# Substitutions in an antibody Fv against an anti-sigma factor antagonist

The target was an anti-sigma factor antagonist from Verrucomicrobiota.

Target sequence (residues unprefixed): MIEIERPIFSLARRREMHHSRLLTNMSLPSPRNVLPLEGQIDLNVSAKVADSLAQLIKEKPARLVVDLSGVNYIDSSGLAVLINGMRDMEDFGGIFILAGVRDEVRPILESARLENFFLIFPSVDEALAAP

Starting Fv (heavy chain H:, light chain L:, each numbered sequentially): VH: DVQLQESGPSLVKPSQTLSLTCSVTGDSSPYLRWSWIRKFPGNRLEYMGYVINDGYLYYNPSLKSRISITRDTSKNQYYLDLNSVTTEDTATYYCANGFLRYWGQGTLVTVSA VL: DIVLTQSPATLSVTPGNSVSLSCRASQSVNDNLHWYQQKSHESPRLLIKFASTLLSGIPSRFSGSGSGTDFTLSINSVETEDFGMYFCQQRQGNHVTFGGGTKLEIK

In silico complex, binder last:
């Protein structure tokens, strides 16, 4: 059985430097939309991932980052969820980013001919910081 | 439901900077990506780059040393600067949004001595 | 560099007849291939996204097919308003390219 824990949302929002005072840094994006995933993304998990993506995409974020740094395997059901997320983001002009693709997953993307289909960054920090 | 309009000079001399403005009116709230595209004589289209509402930028590598795309979100305006132009930059310039669904009418820019 | 080759460069047709326009990619673009129409003195209009999805408001005589490297735009029973240029366009990540176009003209 290839089953993983629920996806864990990671708040990409930086520690509040402003808990007692506000910083006027206008460079921070609007609400960060990072979906951290871990473990193996297979059929049972893909439905939950799709639901989590749908909730994030409903807000129409400028960027949606799927953090794959904790993912060691993804099957065709997981890939389909990512493809559909990219298509949904493209419809309103947002960008869909995969971050932290591990060496165990990269060949899976390559064999499915998806390594150039997605916008891929080495890390979530790079995906969020890109100008 | 959204309208885009390019504006700027129709004639630019070689080595100068080509500067264009895309003005957006109507309901732009569903669309976050604003692109610049140009069409050369002979009907060749070239994607130049984009900006999204949070400031993320992409530039076509062939133009990266010369191109700048910026925005003023308070005016709902998007800007193209192309430095050091040559006659090969003569084209009709378009702005577009979203999935390249809505395009401006285009503005012909001629680069000539 | 993904090159999109459109053929034929010019296609002459009598209104009422059907046509097919070809777009071939130099490497797989999956279904991330889109079709535009541009009439004289107009801006491009998106007809079909993701190879086969017809945009709202586009006449049903237009359809698209294909995946990977070989794509076709079909126009069933061409009308006089259909003459103009047709472009395919691909996107892989941020890599966006257009085909060279097919001119559809009256025979």
């Amino acid at each position: 059985m290839i089953e993983i824990e629920r996806p864990i949302f990671s708040l990409a929002r930086r520690r509040e430097m402003h808990h007692s005072r506000l910083l006027t840094n206008m460079s921070l994006p609007s609400p960060r939309n990072v979906l951290p995933l871990e473990g193996q993304i297979d059929l049972n998990v893909s439905a939950k991932v799709a639901d989590s993506l749908a909730q994030l995409i409903k807000e129409k974020p400028a960027r949606l980052v799927v953090d794959l740094s904790g993912v060691n395997y993804i099957d065709s059901s997981g890939l389909a969820v990512l493809i559909n997320g990219m298509r949904d983001m493209e419809d309103f002009g947002g960008i869909f980013i995969l971050a932290g693709v591990r060496d165990e997953v990269r060949p899976i993307l390559e064999s499915a001919r998806l390594e150039n289909f997605f916008l891929i960054f080495p890390s979530v920090d790079e995906a969020l910081a890109a100008p | 439901d959204v309208q885009l309009q390019e504006s700027g000079p129709s004639l630019v001399k070689p080595s100068q900077t080509l500067s264009l403005t895309c003005s957006v009116t109507g309901d732009s709230s569903p669309y976050l990506r604003w692109s610049w595209i140009r069409k050369f004589p002979g009907n060749r289209l070239e994607y130049m780059g984009y900006v999204i509402n949070d400031g993320y930028l992409y530039y076509n590598p062939s133009l990266k040393s010369r191109i700048s795309i910026t925005r003023d979100t308070s005016k709902n305006q998007y800007y193209l600067d192309l430095n050091s132009v040559t006659t090969e930059d003569t084209a009709t310039y378009y702005c577009a949004n979203g999935f390249l669904r809505y395009w401006g009418q285009g503005t012909l820019v001629t680069v000539s001595a | 560099d993904i090159v999109l080759t459109q053929s034929p460069a010019t296609l002459s047709v009598t209104p009422g007849n059907s046509v097919s326009l070809s777009c071939r990619a130099s490497q797989s673009v999956n279904d991330n291939l889109h079709w535009y129409q541009q009439k004289s003195h107009e801006s491009p209009r998106l007809l079909i996204k993701f190879a086969s999805t017809l945009l709202s408001g586009i006449p049903s005589r237009f359809s698209g097919s294909g995946s990977g490297t070989d794509f076709t735009l079909s126009i069933n029973s061409v009308e006089t308003e259909d003459f103009g240029m047709y472009f395919c366009q691909q996107r892989q990540g941020n890599h966006v390219t257009f085909g060279g176009g097919t001119k559809l003209e009256i025979k």

All structures and binding effects were computed predictions, not measurements.

## Glutamine in place of H:Tyr50, leucine in place of L:Phe50

In the starting design, the first baseline, H:Tyr50 (CDR-H2) packed on Ile95, and L:Phe50 (CDR-L2) lay against Arg87. Together, the substitutions were predicted to disfavor binding strongly and were dropped. No reliable pose emerged. Either aromatic ring may have supplied needed packing, but their effects could not be separated.

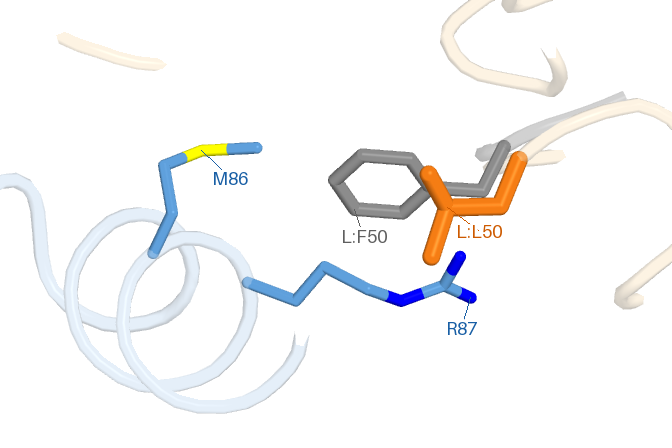
Leucine (orange) in place of L:Phe50 (gray), overlaid on the baseline pose near target Met86 and Arg87 (blue). In every panel, a dashed line is a polar contact in that particular model; the text follows the consensus of the predictions, so the two can differ.

## Leucine in place of H:Tyr56

H:Tyr56 (CDR-H2) rested against Arg63, Ile95, Ala130 and Pro131. The computed call for leucine was worse, and the baseline stood. The mutant could not be placed confidently. Leucine kept hydrophobic character but probably could not cover this patch as a broad ring did.

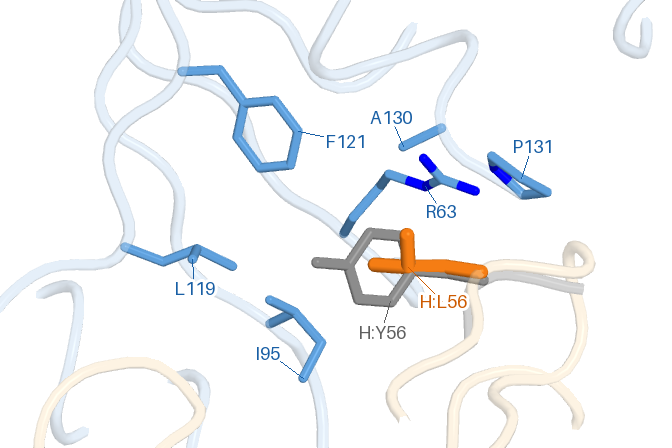
Leucine in place of H:Tyr56, with Arg63, Ile95, Ala130 and Pro131.

## Histidine in place of H:Tyr56

This mutant put a different ring in the site between Arg63, Ile95, Ala130 and Pro131. It was expected to bind much less strongly and was discarded. Its pose was also uncertain. Histidine is smaller and more polar, so the site seemed to need tyrosine's combination of reach and nonpolar surface.

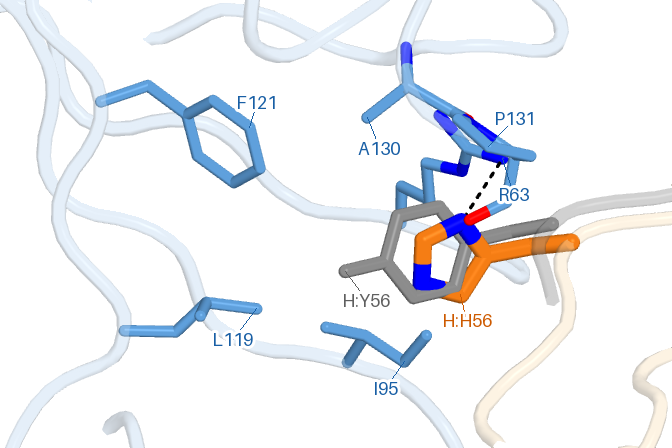
Histidine in place of H:Tyr56, with Arg63, Ile95, Ala130 and Pro131.

## Asparagine in place of H:Phe99

H:Phe99 (CDR-H3) packed against Glu90. Asparagine was predicted to favor binding, and this mutant became the baseline. H:Asn99 only grazed Glu90 and Asp91, while L:Ser28 gained contact with Arg113 and L:Gln92 with Phe117. A small polar residue probably suited these acidic helix residues better and may have let the light chain settle closer.

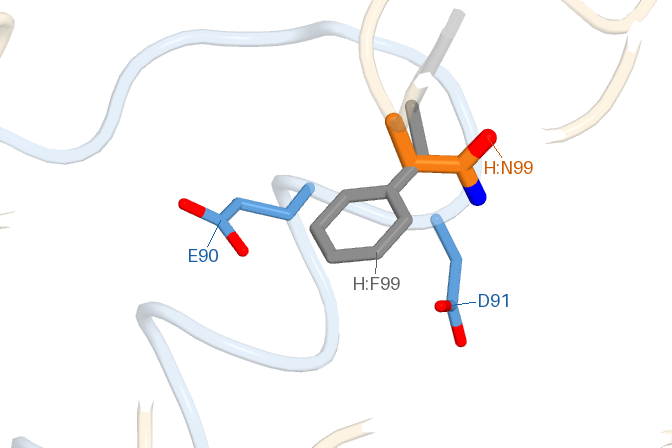
Asparagine in place of H:Phe99, with Glu90 and Asp91.

## Tyrosine in place of H:Asp54, asparagine in place of L:Arg91

H:Asp54 (CDR-H2) touched Ala62 and formed a salt bridge with Arg63, while L:Arg91 (CDR-L3) paired with Glu90. The predicted verdict was far worse, so neither substitution was kept. No dependable pose was found. Each removed a charge complementary to the target, a plausible cause, although neither was tested alone.

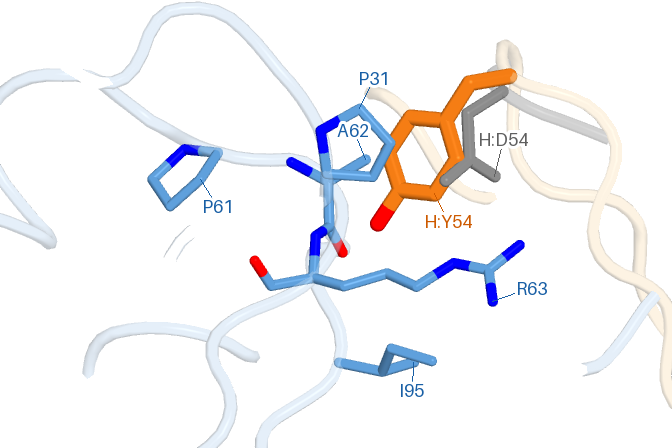
Tyrosine in place of H:Asp54, overlaid on the baseline pose near Ala62, Arg63 and Ile95.

## Leucine in place of L:Gly93

L:Gly93 (CDR-L3) made backbone-to-backbone hydrogen bonds with Asn116 and Phe117. With leucine, the Fv was expected to bind much more weakly, and glycine stayed. Leucine packed along Asn116 through Leu119, and H:Asn99 bonded to the Asp91 backbone. However, the glycine's hydrogen bonds vanished, as did CDR-L1 contacts with Arg113 and that of L:Asn32 with Phe117. The added side chain probably prevented the backbones from approaching closely.

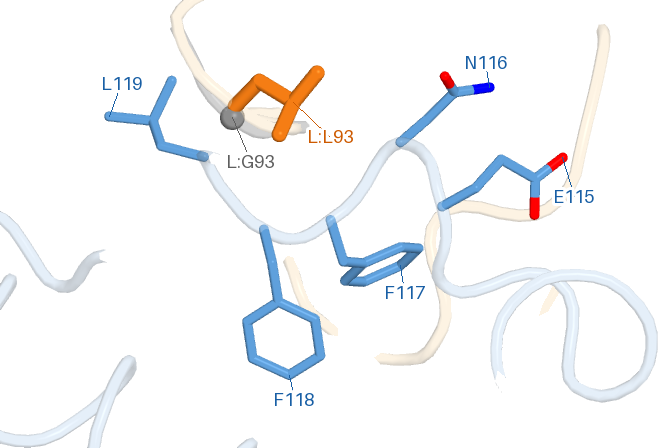
Leucine in place of L:Gly93, with the baseline overlaid on the mutant pose near Asn116, Phe117 and Leu119.

## Lysine in place of H:Pro30, isoleucine in place of L:Asn30

H:Pro30 (CDR-H1) brushed Lys60 and Phe92. L:Asn30 (CDR-L1) hydrogen-bonded to the Arg113 backbone and touched Phe117. The pair was predicted to favor binding, and both entered the baseline.

H:Lys30 remained peripheral, whereas L:Ile30 traded the hydrogen bond for packing on Leu114 alongside Phe117. H:Tyr31 regained contact with Phe92, and L:Ser28 left Arg113. Isoleucine's fit to a hydrophobic patch was a plausible explanation, but neither substitution could be credited alone.

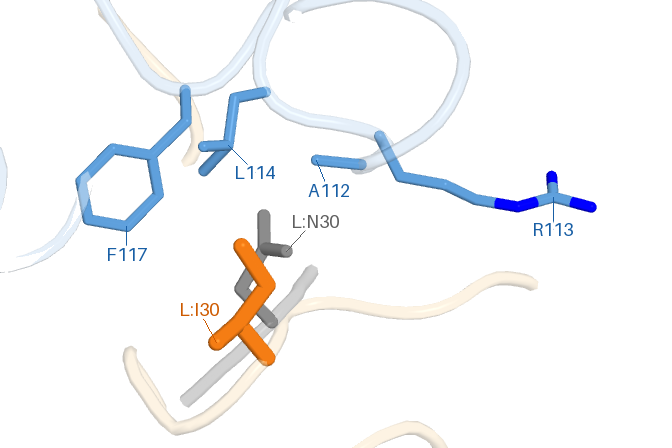
Isoleucine in place of L:Asn30, with Arg113, Leu114 and Phe117.

## Proline in place of H:Leu32

H:Leu32 (CDR-H1) packed on Ala62 and Phe92 and shared a backbone hydrogen bond with Phe92. The computed call was essentially no difference, and leucine remained. Proline, which has no backbone NH, lost that bond but kept the packing and reached Gly93. H:Asp54 left Ala62, while new contacts of H:Tyr50 with Ile95 and L:Asn32 with Glu90 perhaps offset the losses.

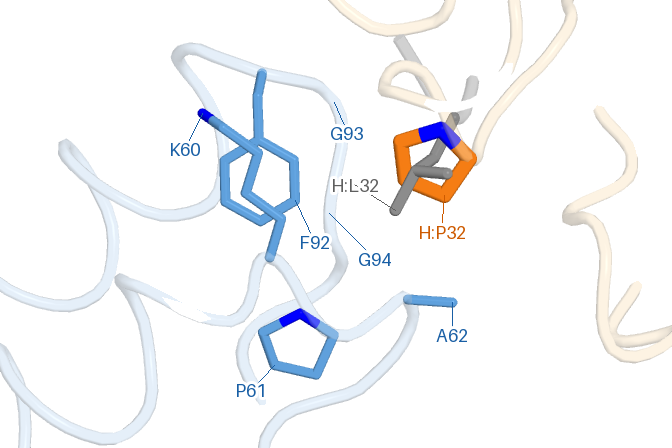
Proline in place of H:Leu32, with Ala62, Phe92 and Gly93.

## Tyrosine in place of L:Gly93

L:Gly93 still paired with the backbone of Asn116 and Phe117. The tyrosine mutant was expected to bind less strongly and was set aside. It kept the bond to Asn116 and packed on Leu119, but lost the bond to Phe117. As with leucine, extra packing apparently could not repay disrupted backbone pairing.

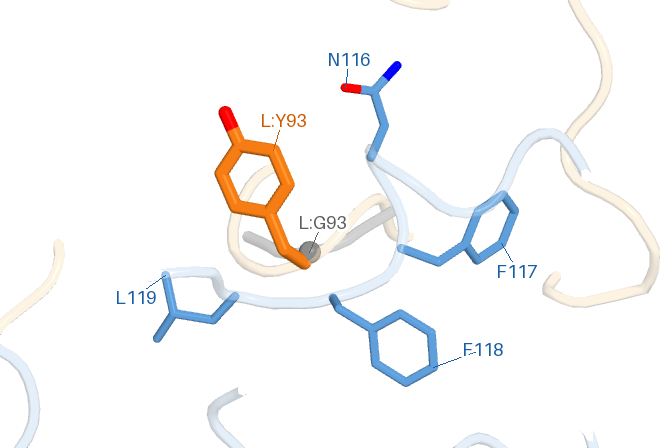
Tyrosine in place of L:Gly93, with Asn116, Phe117 and Leu119.

## Valine in place of H:Ile52

H:Ile52 (CDR-H2) lay against Ile95 on a target strand. Applied to the baseline, valine was predicted to favor binding and was carried forward. It preserved that contact, H:Tyr50 returned to Ile95, and L:Gln92 gained a hydrogen bond to the Phe117 backbone. Trimming one carbon may have allowed closer seating while keeping a branched hydrophobic partner for Ile95.

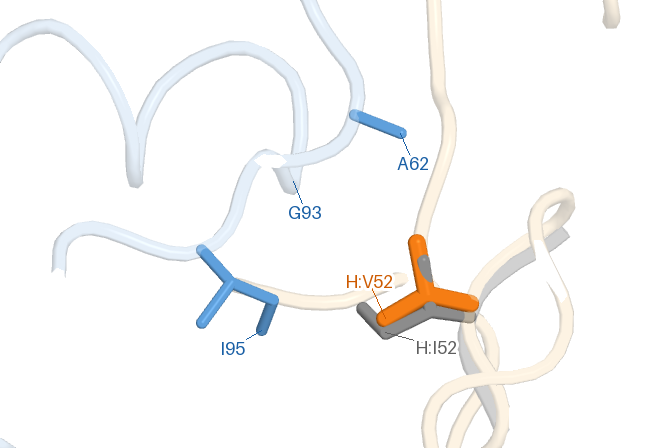
Valine in place of H:Ile52, with Ala62, Gly93 and Ile95.

## Proline in place of H:Leu32, lysine in place of L:His95

H:Leu32 still touched Ala62 and bonded to Phe92, whereas L:His95 (CDR-L3) had no steady target contact. The prediction was about even, leaving the baseline unchanged. Proline again exchanged the backbone bond for contact with Gly93, and lysine stayed unengaged. H:Arg33 reached Ile95 and H:Asn99 engaged Asp91, perhaps balancing the lost packing of H:Tyr31 on Phe92 and H:Asp54 on Arg63.

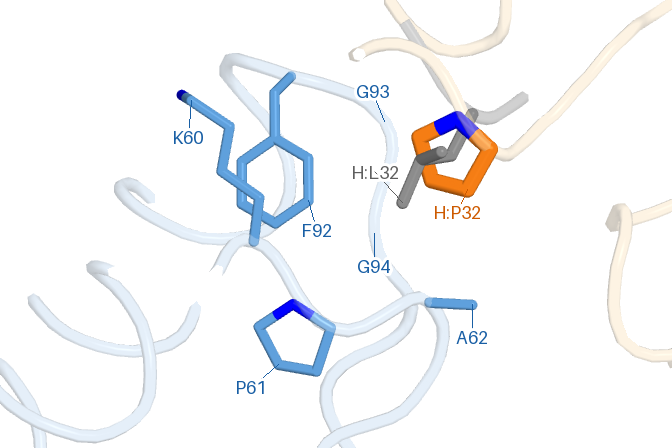
Proline in place of H:Leu32, as part of the double mutant, with Ala62, Phe92 and Gly93.

## Lysine in place of L:His95

Here only L:His95, which had no lasting partner on the target, was changed. The mutant was expected to bind about as strongly and was not adopted. Lysine found no partner either, which probably explained the tolerance, although L:Gln92 lost its bond to Phe117.

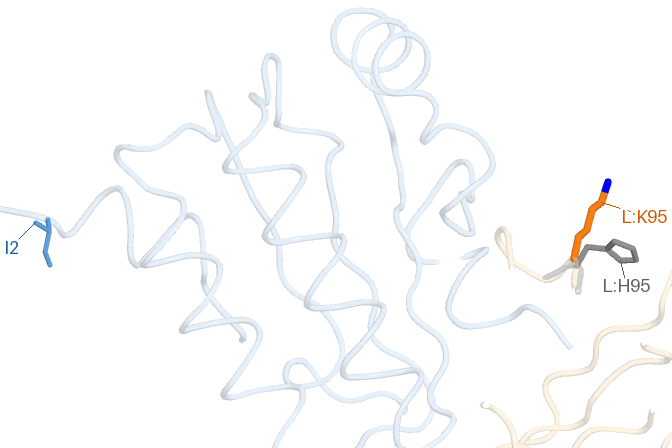
Lysine in place of L:His95, with target Ile2.

## Proline in place of H:Leu32, with H:Val52 present

H:Leu32, the partner of Ala62 and Phe92, was now replaced alone in the valine-containing baseline. Proline was predicted to disfavor binding and was dropped. The Phe92 hydrogen bond disappeared again, as did H:Asp54 packing on Arg63, despite gains at Gly93, Ile95 and Asp91. These contacts closely resembled those of the double mutant and did not explain the different outcome. Proline therefore looked neutral at best.

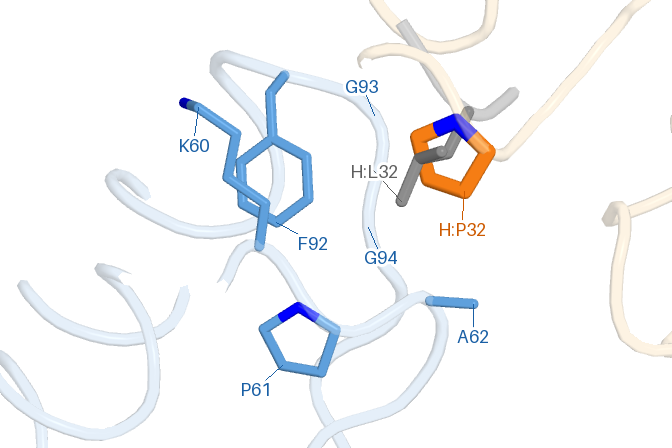
Proline in place of H:Leu32, with Ala62, Phe92 and Gly93.

## Leucine in place of H:Arg33

H:Arg33 (CDR-H1) packed on Gly93 and hydrogen-bonded to the backbone of Gly93 and Gly94. The computed call was far worse, and arginine stayed. Leucine touched Ile95 instead. H:Asn99 and L:Lys49 engaged Asp91, but H:Asp54 lost packing on Arg63 and L:Gln92 its bond to Phe117. The target's glycine loop probably needed a long hydrogen-bond donor, which leucine's side chain could not provide.

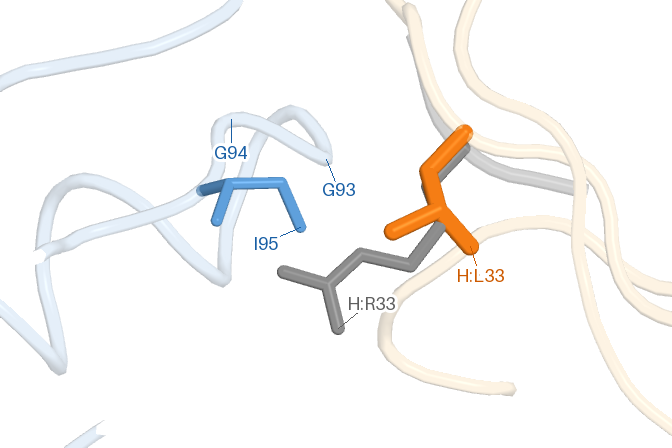
Leucine in place of H:Arg33, with Gly93, Gly94 and Ile95.

## The best design and what the target wanted

The best design carried H:Lys30, H:Val52, H:Asn99 and L:Ile30. It had a confidently modelled interface and was predicted to bind far better than the start.

Its sequence: VH: DVQLQESGPSLVKPSQTLSLTCSVTGDSSKYLRWSWIRKFPGNRLEYMGYVVNDGYLYYNPSLKSRISITRDTSKNQYYLDLNSVTTEDTATYYCANGNLRYWGQGTLVTVSA VL: DIVLTQSPATLSVTPGNSVSLSCRASQSVIDNLHWYQQKSHESPRLLIKFASTLLSGIPSRFSGSGSGTDFTLSINSVETEDFGMYFCQQRQGNHVTFGGGTKLEIK

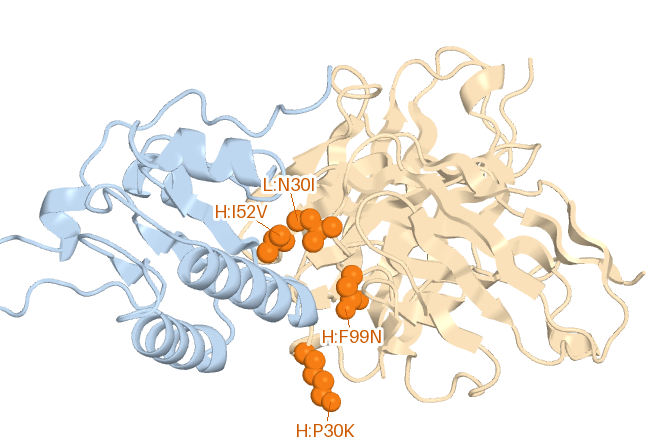
The whole complex, with the target pale blue, the Fv pale orange and substituted side chains as orange spheres.

The predictions favored preserving hydrogen bonds to the target's loop backbones: arginine at H:33 for Gly93 and Gly94, glycine at L:93 for Asn116 and Phe117, and, less decisively, leucine at H:32 for Phe92. Around Ile95 they favored a broad tyrosine at H:56 and a compact valine at H:52, and beside Glu90 and Asp91 a small polar residue at H:99.

Evidence from paired substitutions was less specific. It supported hydrophobic L:Ile30 against Leu114 and Phe117, the rings of H:Tyr50 and L:Phe50, and the charges of H:Asp54 and L:Arg91, although the latter's salt bridge was absent from the final model. L:Asp31 paired with Arg87 but was never varied.

The predictions argued against bulk at L:93, leucine or histidine at H:56, a hydrophobic replacement for H:Arg33, and proline at H:32. Added packing did not appear to make up for lost backbone hydrogen bonds at H:33 or L:93.